A tyrosine on a loop between helices marks one edge of an otherwise largely helical site on the S23 ribosomal protein from Cyanobacterium aponinum. That protein was the target for an 84-residue minibinder.

Target sequence: MLVKKYLLKISDKGGRNHLGDYIRHLSMANGSLKELETHLMIVGRLGYLKEQELKVTLNKCEEIGRMLHSLIEKLSQNKKG

Starting binder: MEEPRRRIRAIFAAMVELLETLARSLPGAELRREGENERTVTMRTPGDRILARVRLRNAERLPKNLKKLESELTPESLERLAAQ

In silico complex, binder last:
Amino acid sequence: MLVKKYLLKISDKGGRNHLGDYIRHLSMANGSLKELETHLMIVGRLGYLKEQELKVTLNKCEEIGRMLHSLIEKLSQNKKG
Amino acid sequence: MEEPRRRIRAIFAAMVELLETLARSLPGAELRREGENERTVTMRTPGDRILARVRLRNAERLPKNLKKLESELTPESLERLAAQ
Repeated sequence: MLVKKYLLKISDKGGRNHLGDYIRHLSMANGSLKELETHLMIVGRLGYLKEQELKVTLNKCEEIGRMLHSLIEKLSQNKKG
Repeated sequence: MEEPRRRIRAIFAAMVELLETLARSLPGAELRREGENERTVTMRTPGDRILARVRLRNAERLPKNLKKLESELTPESLERLAAQ
């Protein structure tokens, strides 16, 4: 029920390619963040988070999502020139 | 480039703040420092279930030479980025 893993992971190992792997990991972190947002809404409806706490956490999730999207877009622009 | 590293650090800091908020807000939750750049939130249950984890490893070693982009980006990678 509350058991989920949400992960931002960046690796310097050559086995995962350089820039492409960073972009893929950031995209996966964004997906995990969206799953967390959905879970938080359920947790809030079940009463495990008060309304104020839910708002704060959802706002932070949205802020992080914008940061991830902006960075992914900037990194991909270096390829398209 | 210093800017991408700065942005990644800001994202990591924001995620850590989110995990801190979760640990304070959820009954039975605990924030754990797994290393300098890794935090987890676990629930106090038999077996300590991991609820959320954020890890930023070797952020200071992000690729600085973007001139290798064409050798590291494949058509598949570009298609995935365009679909997002």

All structures and binding effects here were computed, and experiments might tell a different story. Replacements always refer to the binder, and each variant was compared with the template, the best design up to that point.

At the start, the binder's first helix laid Ile11, Ala14, Met15 and Leu18 against a nonpolar strip that included target Ile64, Met67 and Leu68. Its third strand paired with the target's N-terminal segment.

## Variant 1

Glu17Asp, Leu22Ile, Lys64Arg and Glu72Thr together were predicted to bind better. Asp17 kept the salt bridge to target Lys60, while Ile22 retained target Thr57 and also reached Leu40. Positions 64 and 72 made no lasting contact before or after. The extra nonpolar packing may have helped, though no replacement was tested alone. This became the template.

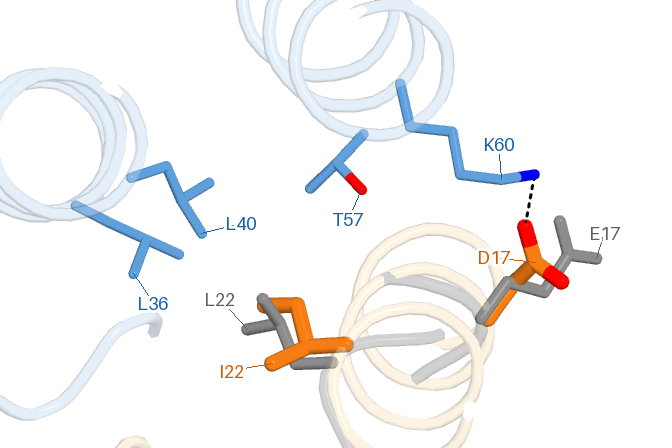
Leu22Ile and Glu17Asp, with old side chains in gray, new ones in orange, and target Leu36, Leu40, Thr57 and Lys60 in blue. In every panel, a dashed line is a polar contact in that particular model; some don't hold up in repeat predictions, and the text doesn't count them.

## Variant 2

With Ala14Ile, Met15Phe, Thr45Met and Val54Met, predicted binding was greatly reduced. The original residues had touched target Ile64 (positions 14 and 15), Tyr48 (45) and Leu36 (54). The variant could not be placed reliably, so its contacts are unknown. Enlarging four interface residues at once may have overcrowded the surface.

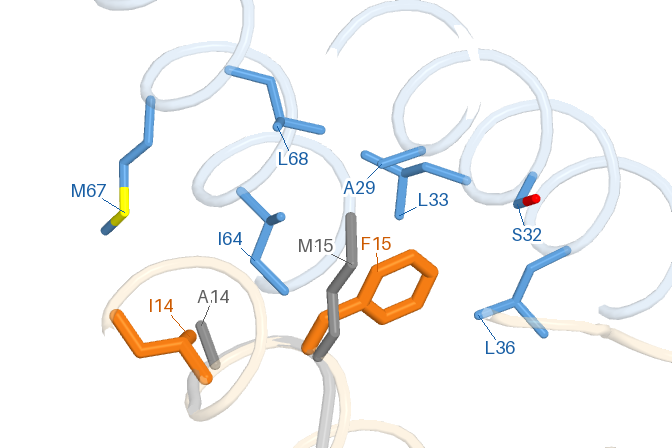
Met15Phe and Ala14Ile near target Leu33, Leu36, Ile64, Met67 and Leu68.

## Variant 3

Leu56Tyr with Ser77Asn left predicted binding essentially unchanged. In a shifted pose, position 56 traded target Leu8 for Ile10, and binder Arg57 and Ala59 gained backbone hydrogen bonds to target Asp12. Position 77 stayed out of contact. The template was kept.

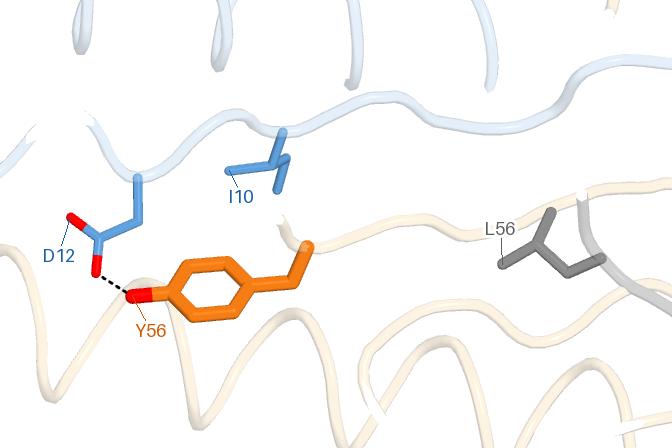
Leu56Tyr beside target Ile10 and Asp12, with the old binder laid onto the new pose.

## Variant 4

Ile22Phe was predicted to bind more weakly. The ring kept target Leu40 and gained Leu36 but gave up Thr57, and as the binder moved, its Leu26 lost target Tyr48. This spot seemed to suit a compact aliphatic side chain better than a ring.

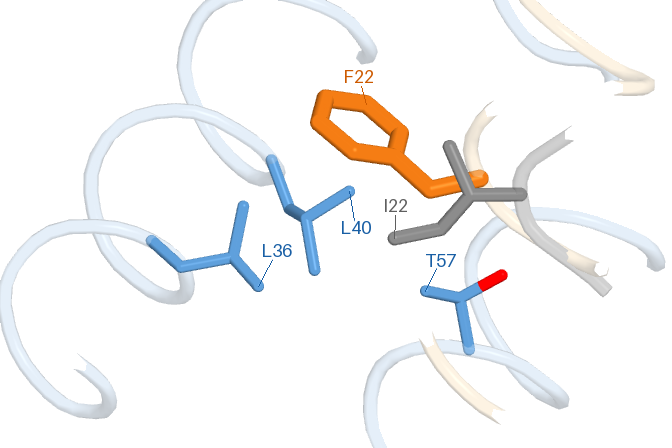
Ile22Phe among target Leu36, Leu40 and Thr57.

## Variant 5

Leu81Phe made no real difference to predicted binding. The leucine, on the second helix, had no regular partner, whereas the phenylalanine lay against target Asp21 and Arg24 in an altered pose. Those charged neighbours probably offered little hydrophobic burial.

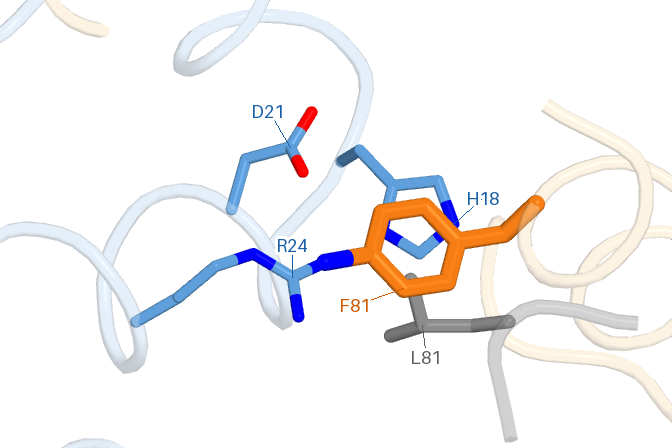
Leu81Phe near target His18, Asp21 and Arg24, with the old binder superimposed on the new pose.

## Variant 6

Arg55Phe, Arg57Tyr, Leu69Ile and Leu73Gln came out level in the prediction. The binder moved, and position 57 exchanged backbone hydrogen bonds to target Leu8 and Ile10 for packing on Lys9. Position 69 left target His18 and Leu19, and positions 55, 69 and 73 only grazed the N-terminal segment. Those lost contacts were apparently replaceable.

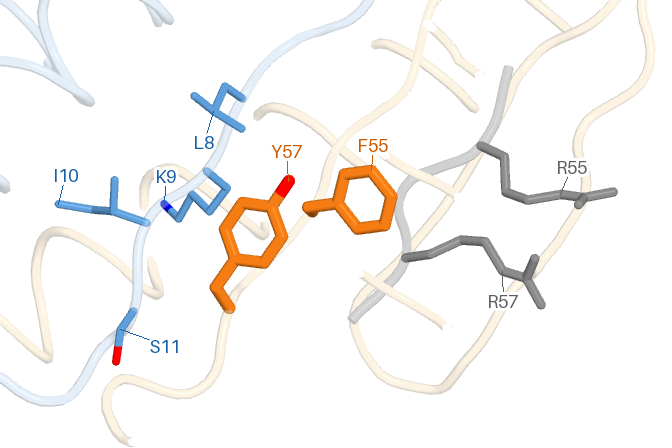
Arg57Tyr and Arg55Phe along target Leu8 to Ser11, with the old binder laid onto the new pose.

## Variant 7

Leu66Pro left predicted binding much as it was. Neither residue at this loop position held onto the target. The pose changed, letting binder Arg5 and Arg9 engage target Asp12, but also bringing binder Arg57 near the like charge of target Lys9.

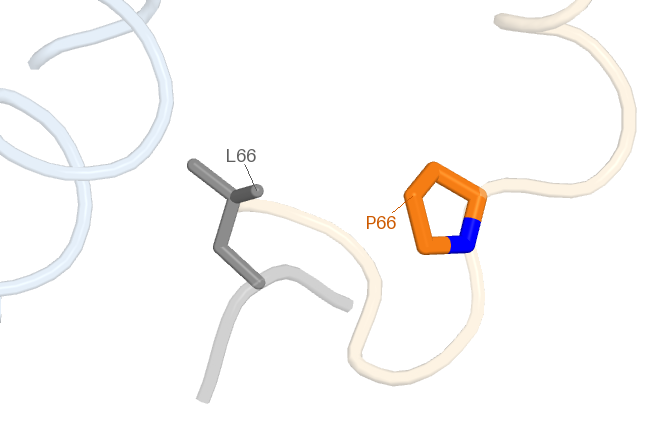
Leu66Pro, with the old binder laid onto the new pose and no target residue close enough to draw.

## Variant 8

Leu81Asn was also neutral in the prediction. Neither side chain made a sustained contact, and binder Leu56 slipped off target Leu8 at no evident cost. In this template, position 81 accepted both an aromatic and a polar residue.

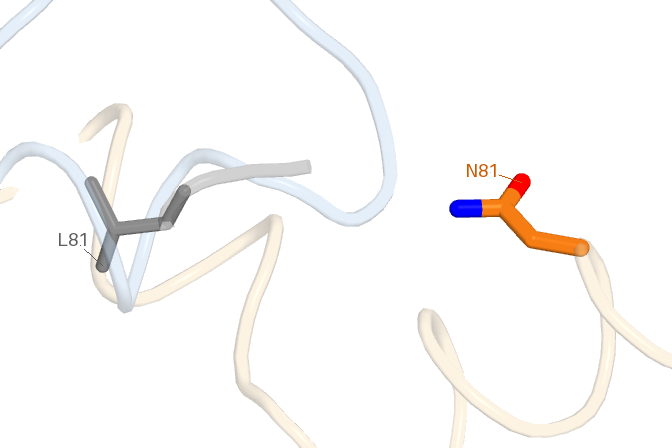
Leu81Asn, with the old binder superimposed on the new pose and no target residue within drawing range.

## Variant 9

Ser25Ala, Arg55Phe, Leu62Asp and Leu78Arg were predicted to bind about as well as the template. Ala25 still touched target Glu53. In a shifted pose, position 55 went from glancing contact to packing on target Leu7 and Lys9, with backbone hydrogen bonds to Leu8 and Ile10. However, Asp62 lost target Tyr22, and Arg78 left target Lys79 for an unfavorable spot near Lys5. Gains and losses may have cancelled.

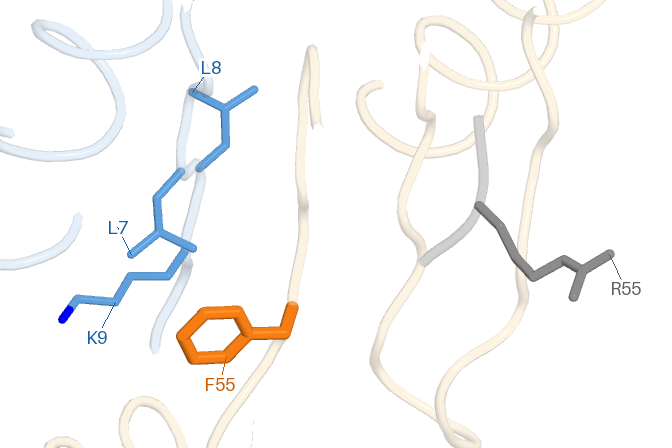
Arg55Phe against target Leu7, Leu8 and Lys9, with the old binder laid onto the new pose.

## Variant 10

Ala14Ser, Leu26Arg, Leu51Ile and Arg55Tyr came out behind in the prediction. The pose moved, and Tyr55 formed backbone hydrogen bonds to target Leu8 and Lys9, while position 51 remained marginal. Ser14 put a hydroxyl against target Ile64, and Arg26 gave up the leucine's packing on target Tyr48, only brushing Leu49. Polar groups at these two hydrophobic contacts were the likeliest cause.

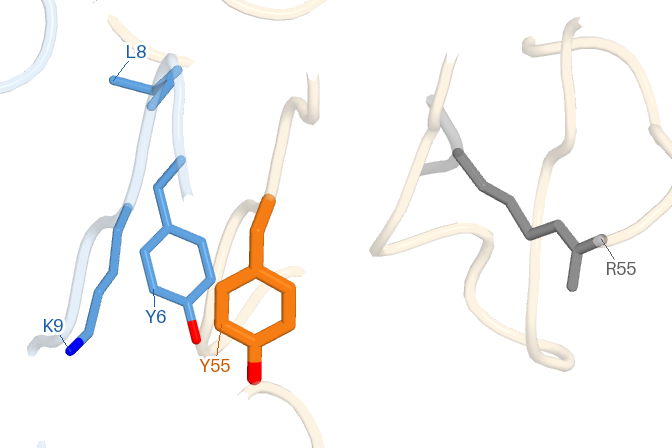
Arg55Tyr near target Tyr6, Leu8 and Lys9, with the old binder overlaid on the new pose.

## Variant 11

Lys67Leu was predicted to bind far more tightly. The lysine, in a loop, had made no stable contact, and even the leucine only skimmed target His25, Ala29 and Leu68. The larger change was in the pose: binder Leu69 now packed on target Ser32 and Leu33 and made a backbone hydrogen bond to Ser32. Meanwhile, the binder lost contacts with target Leu8 and Ile10.

Removing a charge probably let the loop and fourth strand settle against the target's helices. This variant became the template.

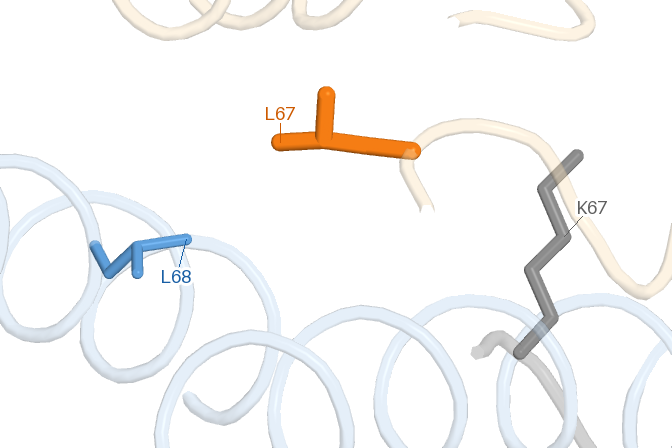
Lys67Leu near target Leu68, with the old binder laid onto the new pose.

## Variant 12

Ser25Ala, Leu69Phe, Arg80Glu and Leu81Tyr left predicted binding roughly unchanged. Ala25 stayed on target Glu53, and Phe69 kept the leucine's contacts while adding target Leu36. Glu80 still touched target Leu46 and also hydrogen-bonded to Tyr48. Position 81, which in this template rested on target Ile42 and Arg45, added Leu46. The extra contacts brought no advantage, and the template stood.

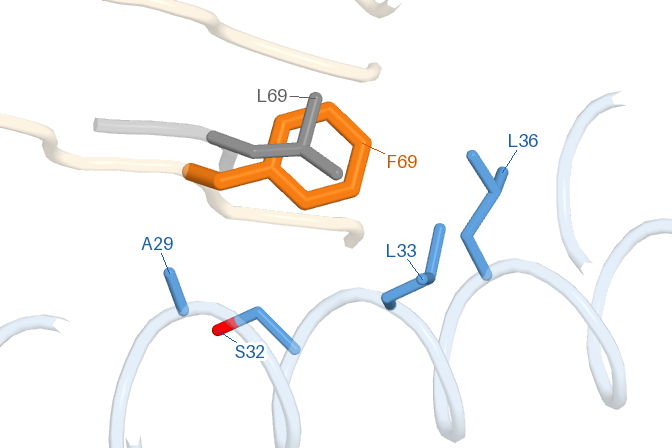
Leu69Phe beside target Ala29, Ser32, Leu33 and Leu36.

## Variant 13

Leu66Val with Leu73Gln was predicted to diminish binding. Leu66 had packed on target Tyr22 and Leu73 on target His39 and Ile42, but valine only grazed target Ala29 and glutamine found no partner. As the binder shifted, the hydrogen bond to target Ser32 passed from Leu69 to Leu67. Both positions had tolerated change in variants 6 and 7, probably because neither was then in steady contact.

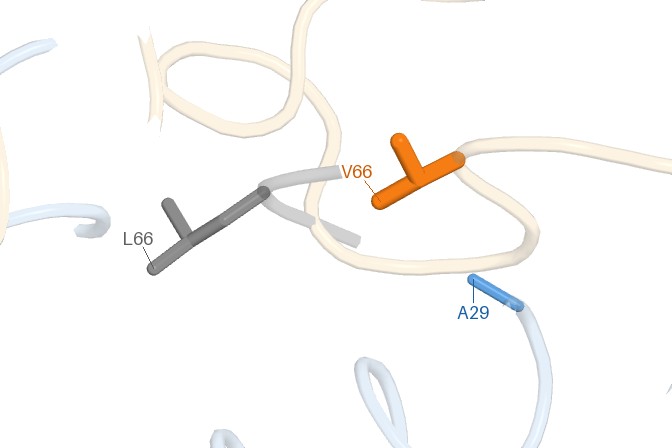
Leu66Val near target Ala29, with the old binder superimposed on the new pose.

## Variant 14

Pro63Ala was predicted to bind much worse. The proline's backbone had hydrogen-bonded to target His25, whereas the alanine lost touch. The pose changed, breaking the bond from binder Leu69 to target Ser32 and pulling binder Thr45 and Leu51 off target Tyr48. Alanine has the same backbone carbonyl, so the proline's value probably lay in holding the loop in shape.

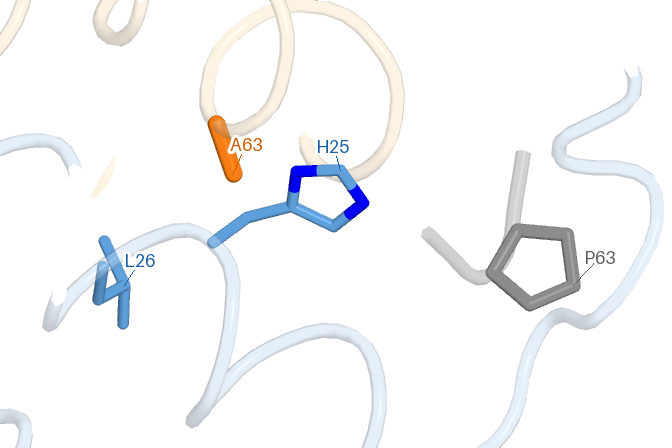
Pro63Ala near target His25 and Leu26, with the old binder laid onto the new pose.

## Variant 15

Ala14Leu with Met43Gln came out far behind in the prediction. Leu14 spread from target Ile64 onto Glu63 and Met67, while position 43, on the second strand, lost target Leu40. The binder shifted, losing contacts with target Leu75 and Tyr48. The bulkier leucine may have pushed the first helix away, or the loss of methionine's hydrophobic packing may have been responsible.

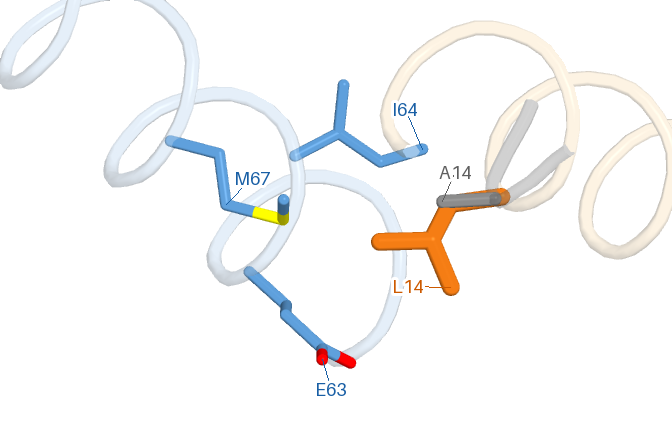
Ala14Leu against target Glu63, Ile64 and Met67.

## Variant 16

Predicted binding fell sharply with Leu18Ile, Ser25His, Thr45Val and Ser71Tyr. Ile18 kept target Lys60, Cys61 and Ile64 but lost Thr57. Tyr71 packed on target Leu36 and His39 without the serine's hydrogen bond to His39. Positions 25 and 45 kept their partners, while the shifted pose took binder Leu69 off target Leu33. A poorer fit at 18 or 71 was plausible, but neither was isolated.

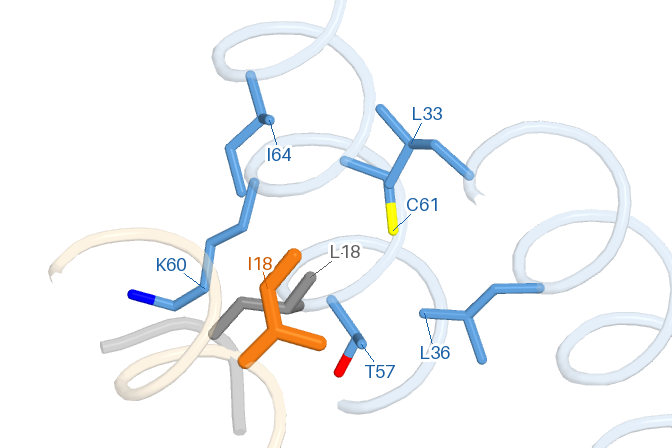
Leu18Ile among target Leu33, Leu36, Thr57, Lys60, Cys61 and Ile64.

## Variant 17

With Pro4Thr and Thr45Asp, predicted binding was improved. Position 4 still touched target Leu75 and position 45 still touched target Tyr48, while binder Pro63 added packing on target His25. So small a change in contacts did not explain the gain. Both replacements were kept.

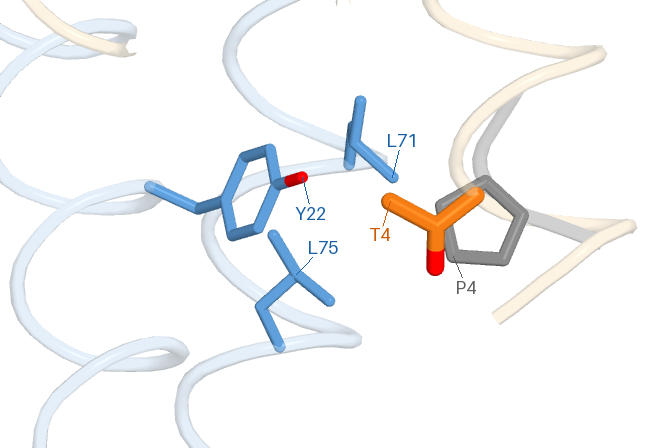
Pro4Thr near target Tyr22, Leu71 and Leu75.

## What the target wants

Variant 17 was the best design overall, predicted to bind far better than the start and with a confidently modelled interface. It carried Pro4Thr, Glu17Asp, Leu22Ile, Thr45Asp, Lys64Arg, Lys67Leu and Glu72Thr.

Final binder: MEETRRRIRAIFAAMVDLLETIARSLPGAELRREGENERTVTMRDPGDRILARVRLRNAERLPRNLLKLESTLTPESLERLAAQ

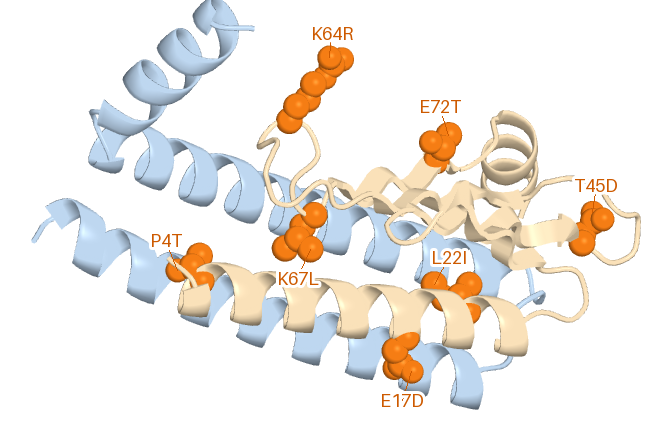
The final complex, with the target in pale blue, the binder in pale orange and side chains that differ from the start as orange spheres.

The predictions favored a nonpolar face on the binder's first helix: Ile11 on target Met67 and Leu68, Ala14, Met15 and Leu18 around target Ile64, and Ile22 on target Leu36 and Leu40. Beside it, an acidic residue at 17 paired with target Lys60, and Leu26 covered target Tyr48 and Leu49.

The clearest preferences, each shown by a single replacement, were leucine over lysine at 67, proline over alanine at 63, and isoleucine over phenylalanine at 22. The favored pose also placed binder Leu66 on target Tyr22, a large hydrophobic residue at 69 on target Ser32 and Leu33, Ser71 within hydrogen-bonding reach of target His39, and Leu73 on target His39 and Ile42.

On the weaker evidence of combined replacements, the predictions argued against enlarging Ala14 or Ser71, or putting polar residues at 14, 26, 43 or, in the final pose, 73. Extra contacts with the target's N-terminal segment brought no predicted benefit.